Engineer: The target is the HTH domain-containing protein of the M protein trans-acting positive regulator (MGA) type from Enterococcus, possibly just one domain of it.

Target sequence: MNVKGKRMMLDNLLESKVRNKVLIFMILFNNNVLHLDKMSTYLNISDVYLKYLVTELNQLLQGKARIQFQKNKHLKLIMAKNVNYLEIIHQIYGESIIL

Starting design, an 83-residue minibinder: NKLEELRKEVDRFLRRAKRLYREGKISSEELRFVMLIYDAVIALLSFIKLNSKDEDEEDKKVEKARKQVEKFVKQFEESVKSQ

This is the structural model for those sequences.
Amino acid sequence: MNVKGKRMMLDNLLESKVRNKVLIFMILFNNNVLHLDKMSTYLNISDVYLKYLVTELNQLLQGKARIQFQKNKHLKLIMAKNVNYLEIIHQIYGESIIL
Amino acid sequence: NKLEELRKEVDRFLRRAKRLYREGKISSEELRFVMLIYDAVIALLSFIKLNSKDEDEEDKKVEKARKQVEKFVKQFEESVKSQ
């Protein structure tokens, strides 16, 4: 099974919404601050849908992390002290999949 | 370069997780979680390459990503050993 076939199978098994939420978090963790349009263009989603996903992430991660909408359409990730990066990823994964 | 090195490390990690699944040492749920992380890391590395102005900036972002990937791999390996 080639890389493309493997990726398509993963997308069929997991919600694209979960994948996008994980990517939003990981990219912002890696960059700290990012223009919203760079994110939405990379994810190939609308700005409106990206804002919706960020809102859901903020609700899910309340107390652990928060994504702020800043001036000039920038997004900034704020993490609470001592919050485990992988715990957040696992939480995003678990919320969107009933197994 | 550092991006390619991390990409190879993540590829090896996925292959190991698939082998552990075939051997019955991890569940299908654990494999699906590893596959999600794999896909997300590959996409993150692509984003870093596309949005870094030069190799120095790229290397800094890759090393930040590497630290998180290494923590994930270590935690996964410890979980497998305790089973």

How does the design sit?

Analyst: Every structure and every effect on binding here is computed by a predictive model, not measured. The binder's second helix supplies most of the interface. Its F33, L36 and I37 lie around the target's I89 and Y93, its D39 forms a salt bridge with target R19, and its A40, L44 and F47 cover a largely hydrophobic stretch made by target M26, I27, L34 and Y42. The third helix runs past target F29, N30, Y85 and L86.

Engineer: The first step is F47D. Binder F47 rests on target I27, L34 and Y42. What is the expected affinity change?

Analyst: A large decrease. The binder can no longer be placed reliably, probably because a short, charged side chain is costly to bury against that hydrophobic patch. F47 stays.

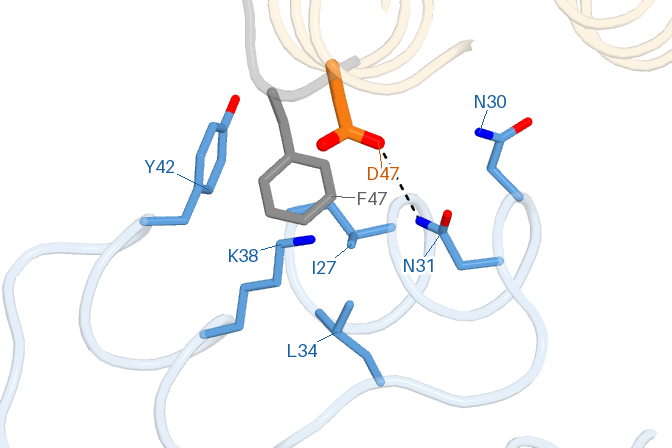
F47D, with the old side chain gray, the new one orange, and target residues including I27, L34 and Y42 blue. Here and below, any dashes link polar atoms that lie close in one sampled model; the text goes by what most predictions agree on, which may be fewer bonds.

Engineer: Binder F33 touches target I89, H90 and Y93. Tell me whether F33V affects binding.

Analyst: It seems to: predicted binding improves, making this the best design so far. Valine keeps only target Y93, while binder L36 gains target V22 and binder L50 leaves target Y42. A smaller hydrophobic side chain may let the helix settle more comfortably.

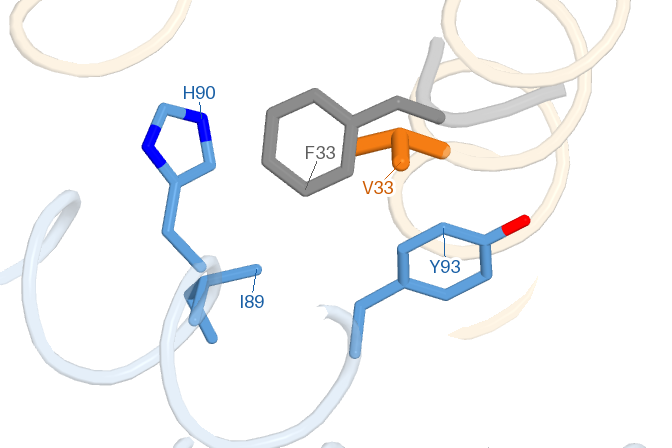
F33V beside target I89, H90 and Y93.

Engineer: Next come R32G, N51Y and A65N. Binder R32 lies against target Y93, N51 hydrogen-bonds to target K38, and A65 grazes target N30. Where does this variant land relative to the best design so far?

Analyst: Far below it in the predictions, so it is dropped. G32 hardly reaches target Y93, Y51 meets target K38 without the hydrogen bond, and N65 bonds to target N30. The binder shifts, and its L44 and K61 lose their contacts with N30. Glycine may loosen the helix, but no mutation is isolated.

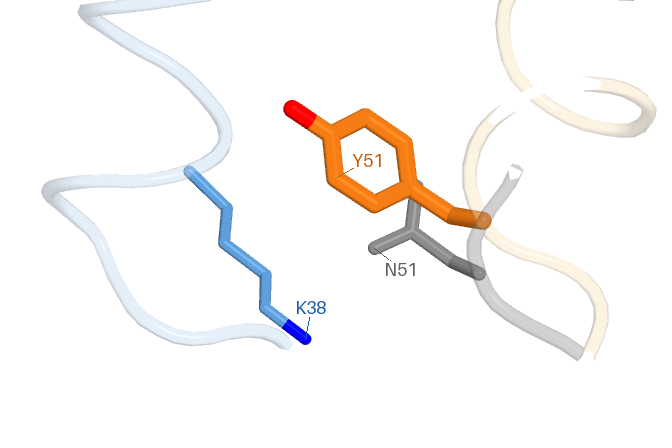
N51Y beside target K38.

Engineer: Now E29R, D39S and K64F. Binder E29 skims target Y93 and I97, D39 pairs with target R19, and K64 touches target F29 and N30, bonding to the F29 backbone. How is affinity expected to change?

Analyst: It falls sharply, and none is kept. R29 finds no lasting partner, S39 gives up the salt bridge, and F64 keeps the packing without the hydrogen bond. Losing those polar links plausibly contributes.

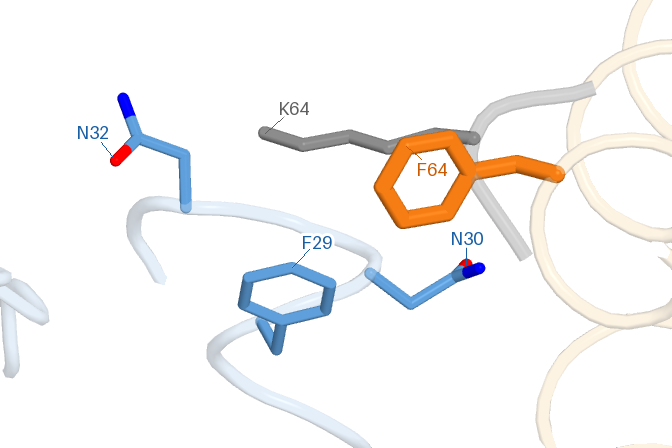
K64F near target F29, N30 and N32.

Engineer: Take E29R with V33L and I37M. Binder E29 still skims the surface, V33 touches target Y93, and I37 touches target I89. Does this affect binding?

Analyst: It appears to: modelled binding improves, and all three carry forward. R29 now lies along target Y93 and L99, with a backbone hydrogen bond to Y93. L33 reaches target H90 as well as Y93, and M37 meets target M26. Longer side chains may fill this region better, though the credit belongs to the set.

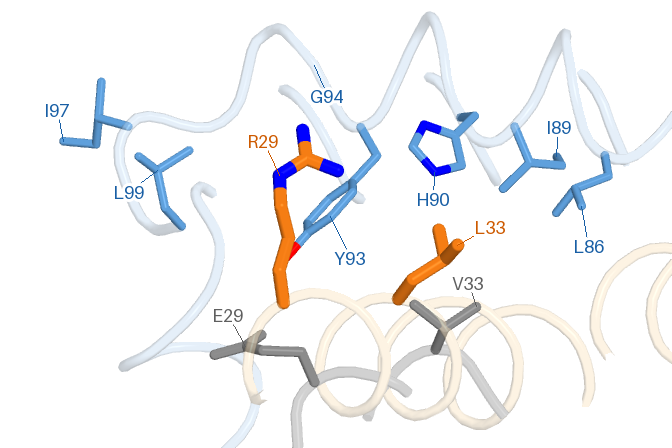
V33L and E29R near target H90, Y93 and L99.

Engineer: The next step combines R32H, L44K and I48V. Binder R32 now touches target I98 and L99, bonding to the L99 backbone. L44 covers target M26, I27 and N30, and I48 also meets N30. Where does the variant land?

Analyst: Far below the best design so far, with no dependable predicted placement, so it is set aside. A charge at the mostly hydrophobic site of binder L44 is a likely cause, but the other mutations may contribute.

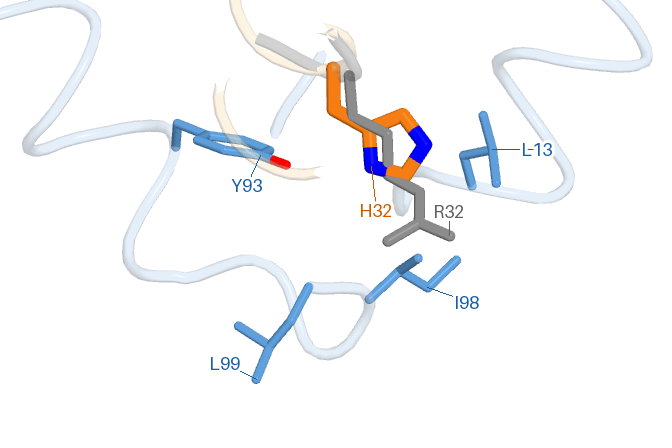
R32H, with the variant laid onto the earlier design's pose, near target Y93, I98 and L99.

Engineer: Consider S28K, R32G and Q68N. Binder S28 has no stable contact, and R32 holds target I98 and L99. Binder Q68 lies against target F29 and Y85, hydrogen-bonding to N30, Y85 and the M26 backbone. What is the expected affinity change?

Analyst: A large decrease, so these are left behind. K28 stays unengaged, G32 only brushes the target, and N68 keeps the packing without those hydrogen bonds. Contacts gained elsewhere apparently cannot make up for the shorter reach at binder positions 32 and 68.

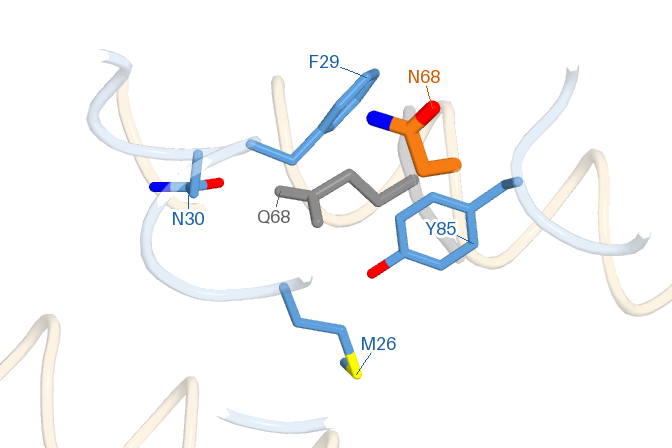
Q68N among target M26, F29, N30 and Y85.

Engineer: Binder L33 sits against target H90 and Y93. Tell me whether L33N affects binding.

Analyst: It seems to: predicted binding weakens greatly, and leucine stays. Asparagine makes no consistent contact. It is close to leucine in size but polar, which suggests that this position needs a nonpolar surface against the target's Y93 ring.

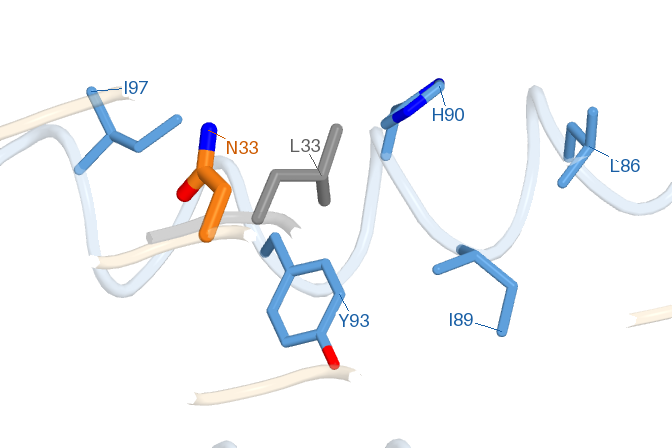
L33N near target I89, H90 and Y93.

Engineer: Now M35K, A65H and Q68N. Binder M35 has no regular partner, A65 grazes target N30, and Q68 bonds to target M26, N30 and Y85. Where does this land against the best design so far?

Analyst: Below it, by prediction, so it is not kept. H65 contacts target M26, F29, N30 and Y85, N68 moves to target Y85 and L86, and K35 stays free. The binder shifts and loses its salt bridge to target R19. Histidine may act as a wedge, gaining local contacts at the expense of the overall fit, though it is not tested alone.

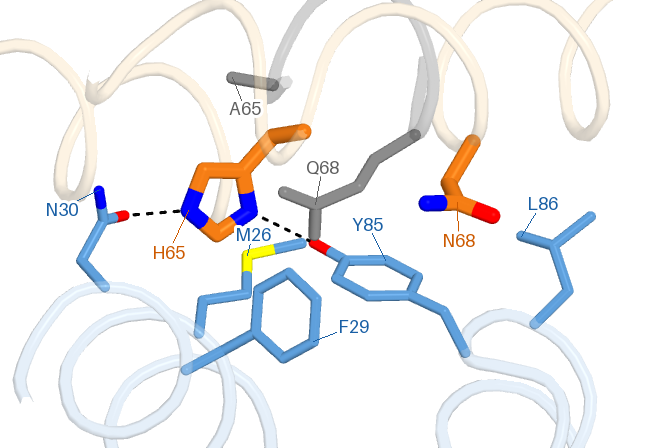
Q68N and A65H, with the old binder laid onto the new pose, near target F29, N30 and Y85.

Engineer: Binder L44 covers target M26, I27 and N30. What affinity change is expected for L44P?

Analyst: A steep drop, so L44 remains. Proline misses target I27, and binder A43 loses target L23. Proline cannot donate a backbone hydrogen bond, so it probably distorts the main binding helix as well as covering less surface.

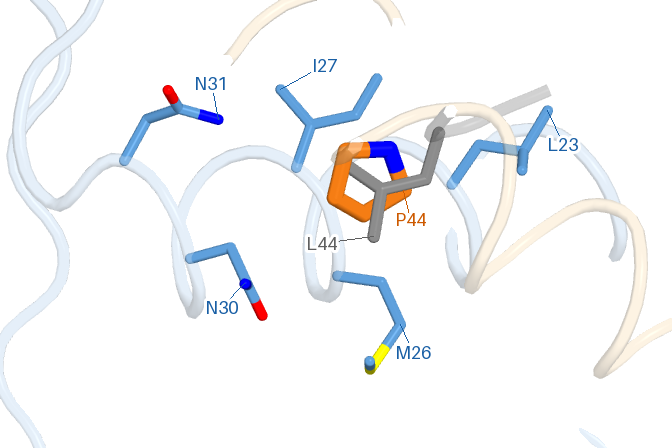
L44P near target L23, M26, I27 and N30.

Engineer: Next are L14M, L33D and M37H. Binder L14, in the first helix, has no persistent target contact. L33 touches target H90 and Y93, and M37 touches target M26. Is binding affected?

Analyst: Apparently so: computed binding is much weaker, and the set is dropped. Neither M14 nor D33 holds a contact, and H37 just brushes target Y85 and I89. This fits the dislike of polarity suggested by L33N, without proving aspartate responsible.

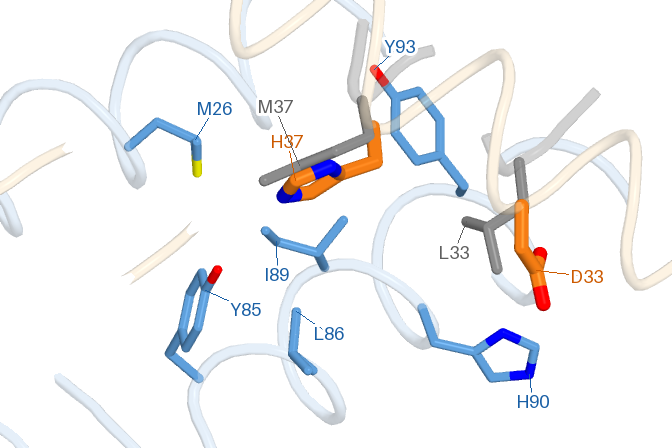
L33D and M37H near target M26, Y85, I89 and Y93.

Engineer: Binder Q68 has its hydrogen bonds to target M26, N30 and Y85. Where does Q68R land?

Analyst: It is predicted far below the best design so far, so glutamine stays. Arginine still lies against target F29 and Y85, but hydrogen-bonds only through its backbone, to Y85. Binder A40 also loses target M26. The longer, charged side chain may fit this space poorly.

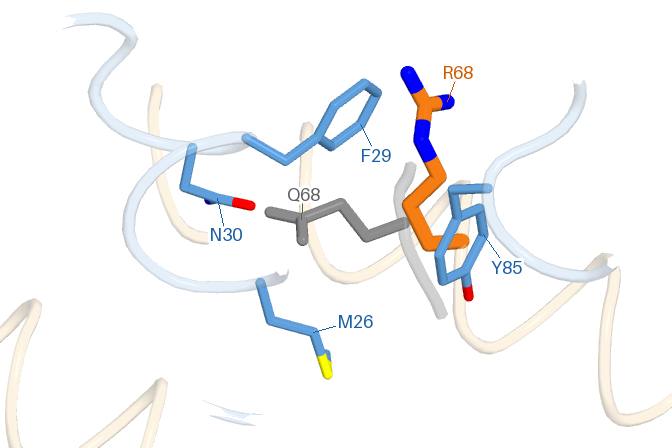
Q68R among target M26, F29, N30 and Y85.

Engineer: Take R29K, M37H and F72A. Binder R29 engages target Y93 and L99, M37 meets target M26, and F72 covers target Y85, L86 and I89. What is the expected affinity change?

Analyst: A large decrease, and none carries forward. K29 disengages, H37 touches target Y85 instead of M26, and A72 falls short of target I89. Reduced hydrophobic coverage is a plausible reason, but the three effects cannot be separated.

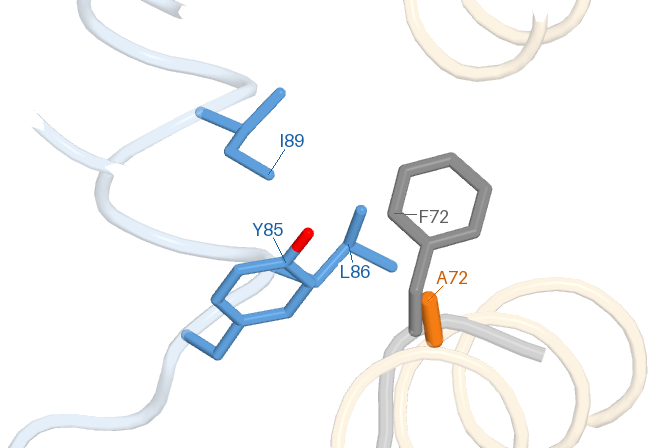
F72A beside target Y85, L86 and I89.

Engineer: Binder V41 makes only glancing contact with target M26. Tell me whether V41S affects binding.

Analyst: It seems to: predicted binding improves, and this becomes the best design so far. Serine's contact is just as marginal. Elsewhere, binder M37 gains target I89, and binder L33 and N51 gain hydrogen bonds, while binder Q68 loses its bonds to target M26 and Y85. These mixed changes do not clearly explain the gain.

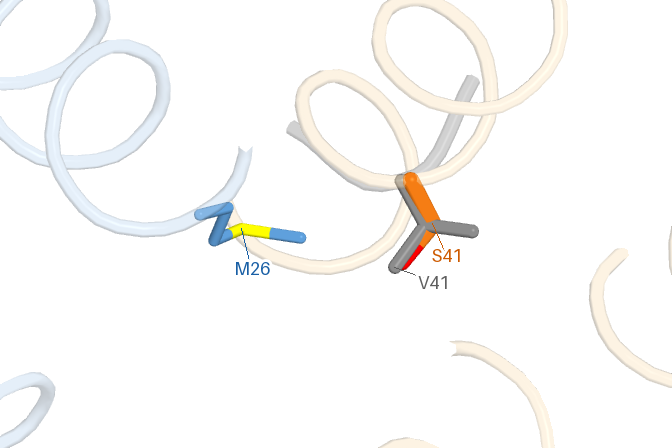
V41S beside target M26.

Engineer: Now A40W, F47Q and Q68V. Binder A40 faces target M26, F47 spans target I27, L34, K38 and Y42, and Q68 touches target F29 and Y85. Where does the variant land?

Analyst: Far below the best design so far, with no trustworthy modelled arrangement, so it is discarded. Tryptophan may crowd a space that suits alanine, and glutamine may serve the hydrophobic patch poorly, though neither is isolated.

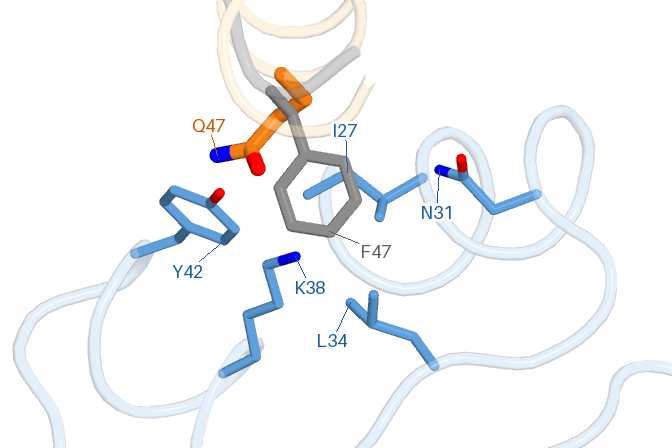
F47Q near target I27, L34, K38 and Y42.

Engineer: With binder F47 on that same patch, what affinity change is expected for F47M?

Analyst: A decrease, so phenylalanine stays. Methionine keeps target I27, L34 and Y42 but loses K38. Unlike aspartate earlier, it leaves the binder seated, suggesting that hydrophobicity matters most and a broad aromatic ring fits better still.

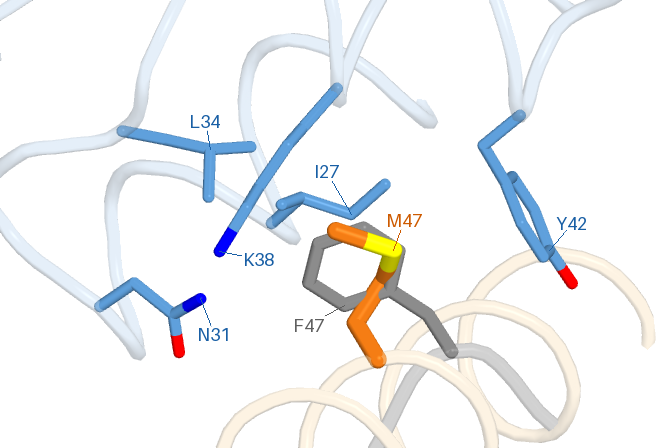
F47M near target I27, L34, K38 and Y42.

Engineer: Which design is best overall?

Analyst: The one carrying E29R, F33L, I37M and V41S. It is predicted to bind far better than the start, with a confidently modelled interface.

Its sequence: NKLEELRKEVDRFLRRAKRLYREGKISSRELRLVMLMYDASIALLSFIKLNSKDEDEEDKKVEKARKQVEKFVKQFEESVKSQ

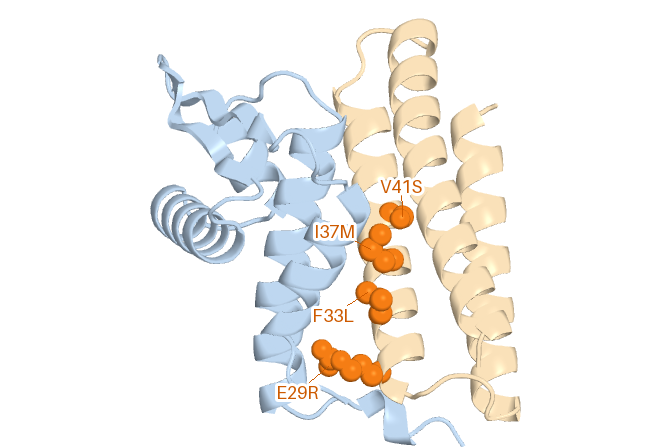
The whole final complex, with the target pale blue, the binder pale orange, and side chains that differ from the start as orange spheres.

Engineer: What does this target want from a binder?

Analyst: The predictions favor an unbroken helix with a hydrophobic face. On the binder, that means phenylalanine at 47 for target I27, L34 and Y42, leucine at 44 for target M26 and I27, and an aliphatic residue at 33, valine or leucine, for target Y93. Glutamine is preferred to arginine at binder position 68, and serine to valine at 41, the latter for unclear reasons.

Support for binder R29 and R32 near the end of the target chain, M37, the D39 salt bridge, a small residue at 40 and the F72 ring is less direct, since it comes from combined mutations. The predictions argue against polar or charged side chains at binder positions 33 and 47, proline at 44 and, more tentatively, lysine at 44, glycine at 32 or added bulk at 40 and 65.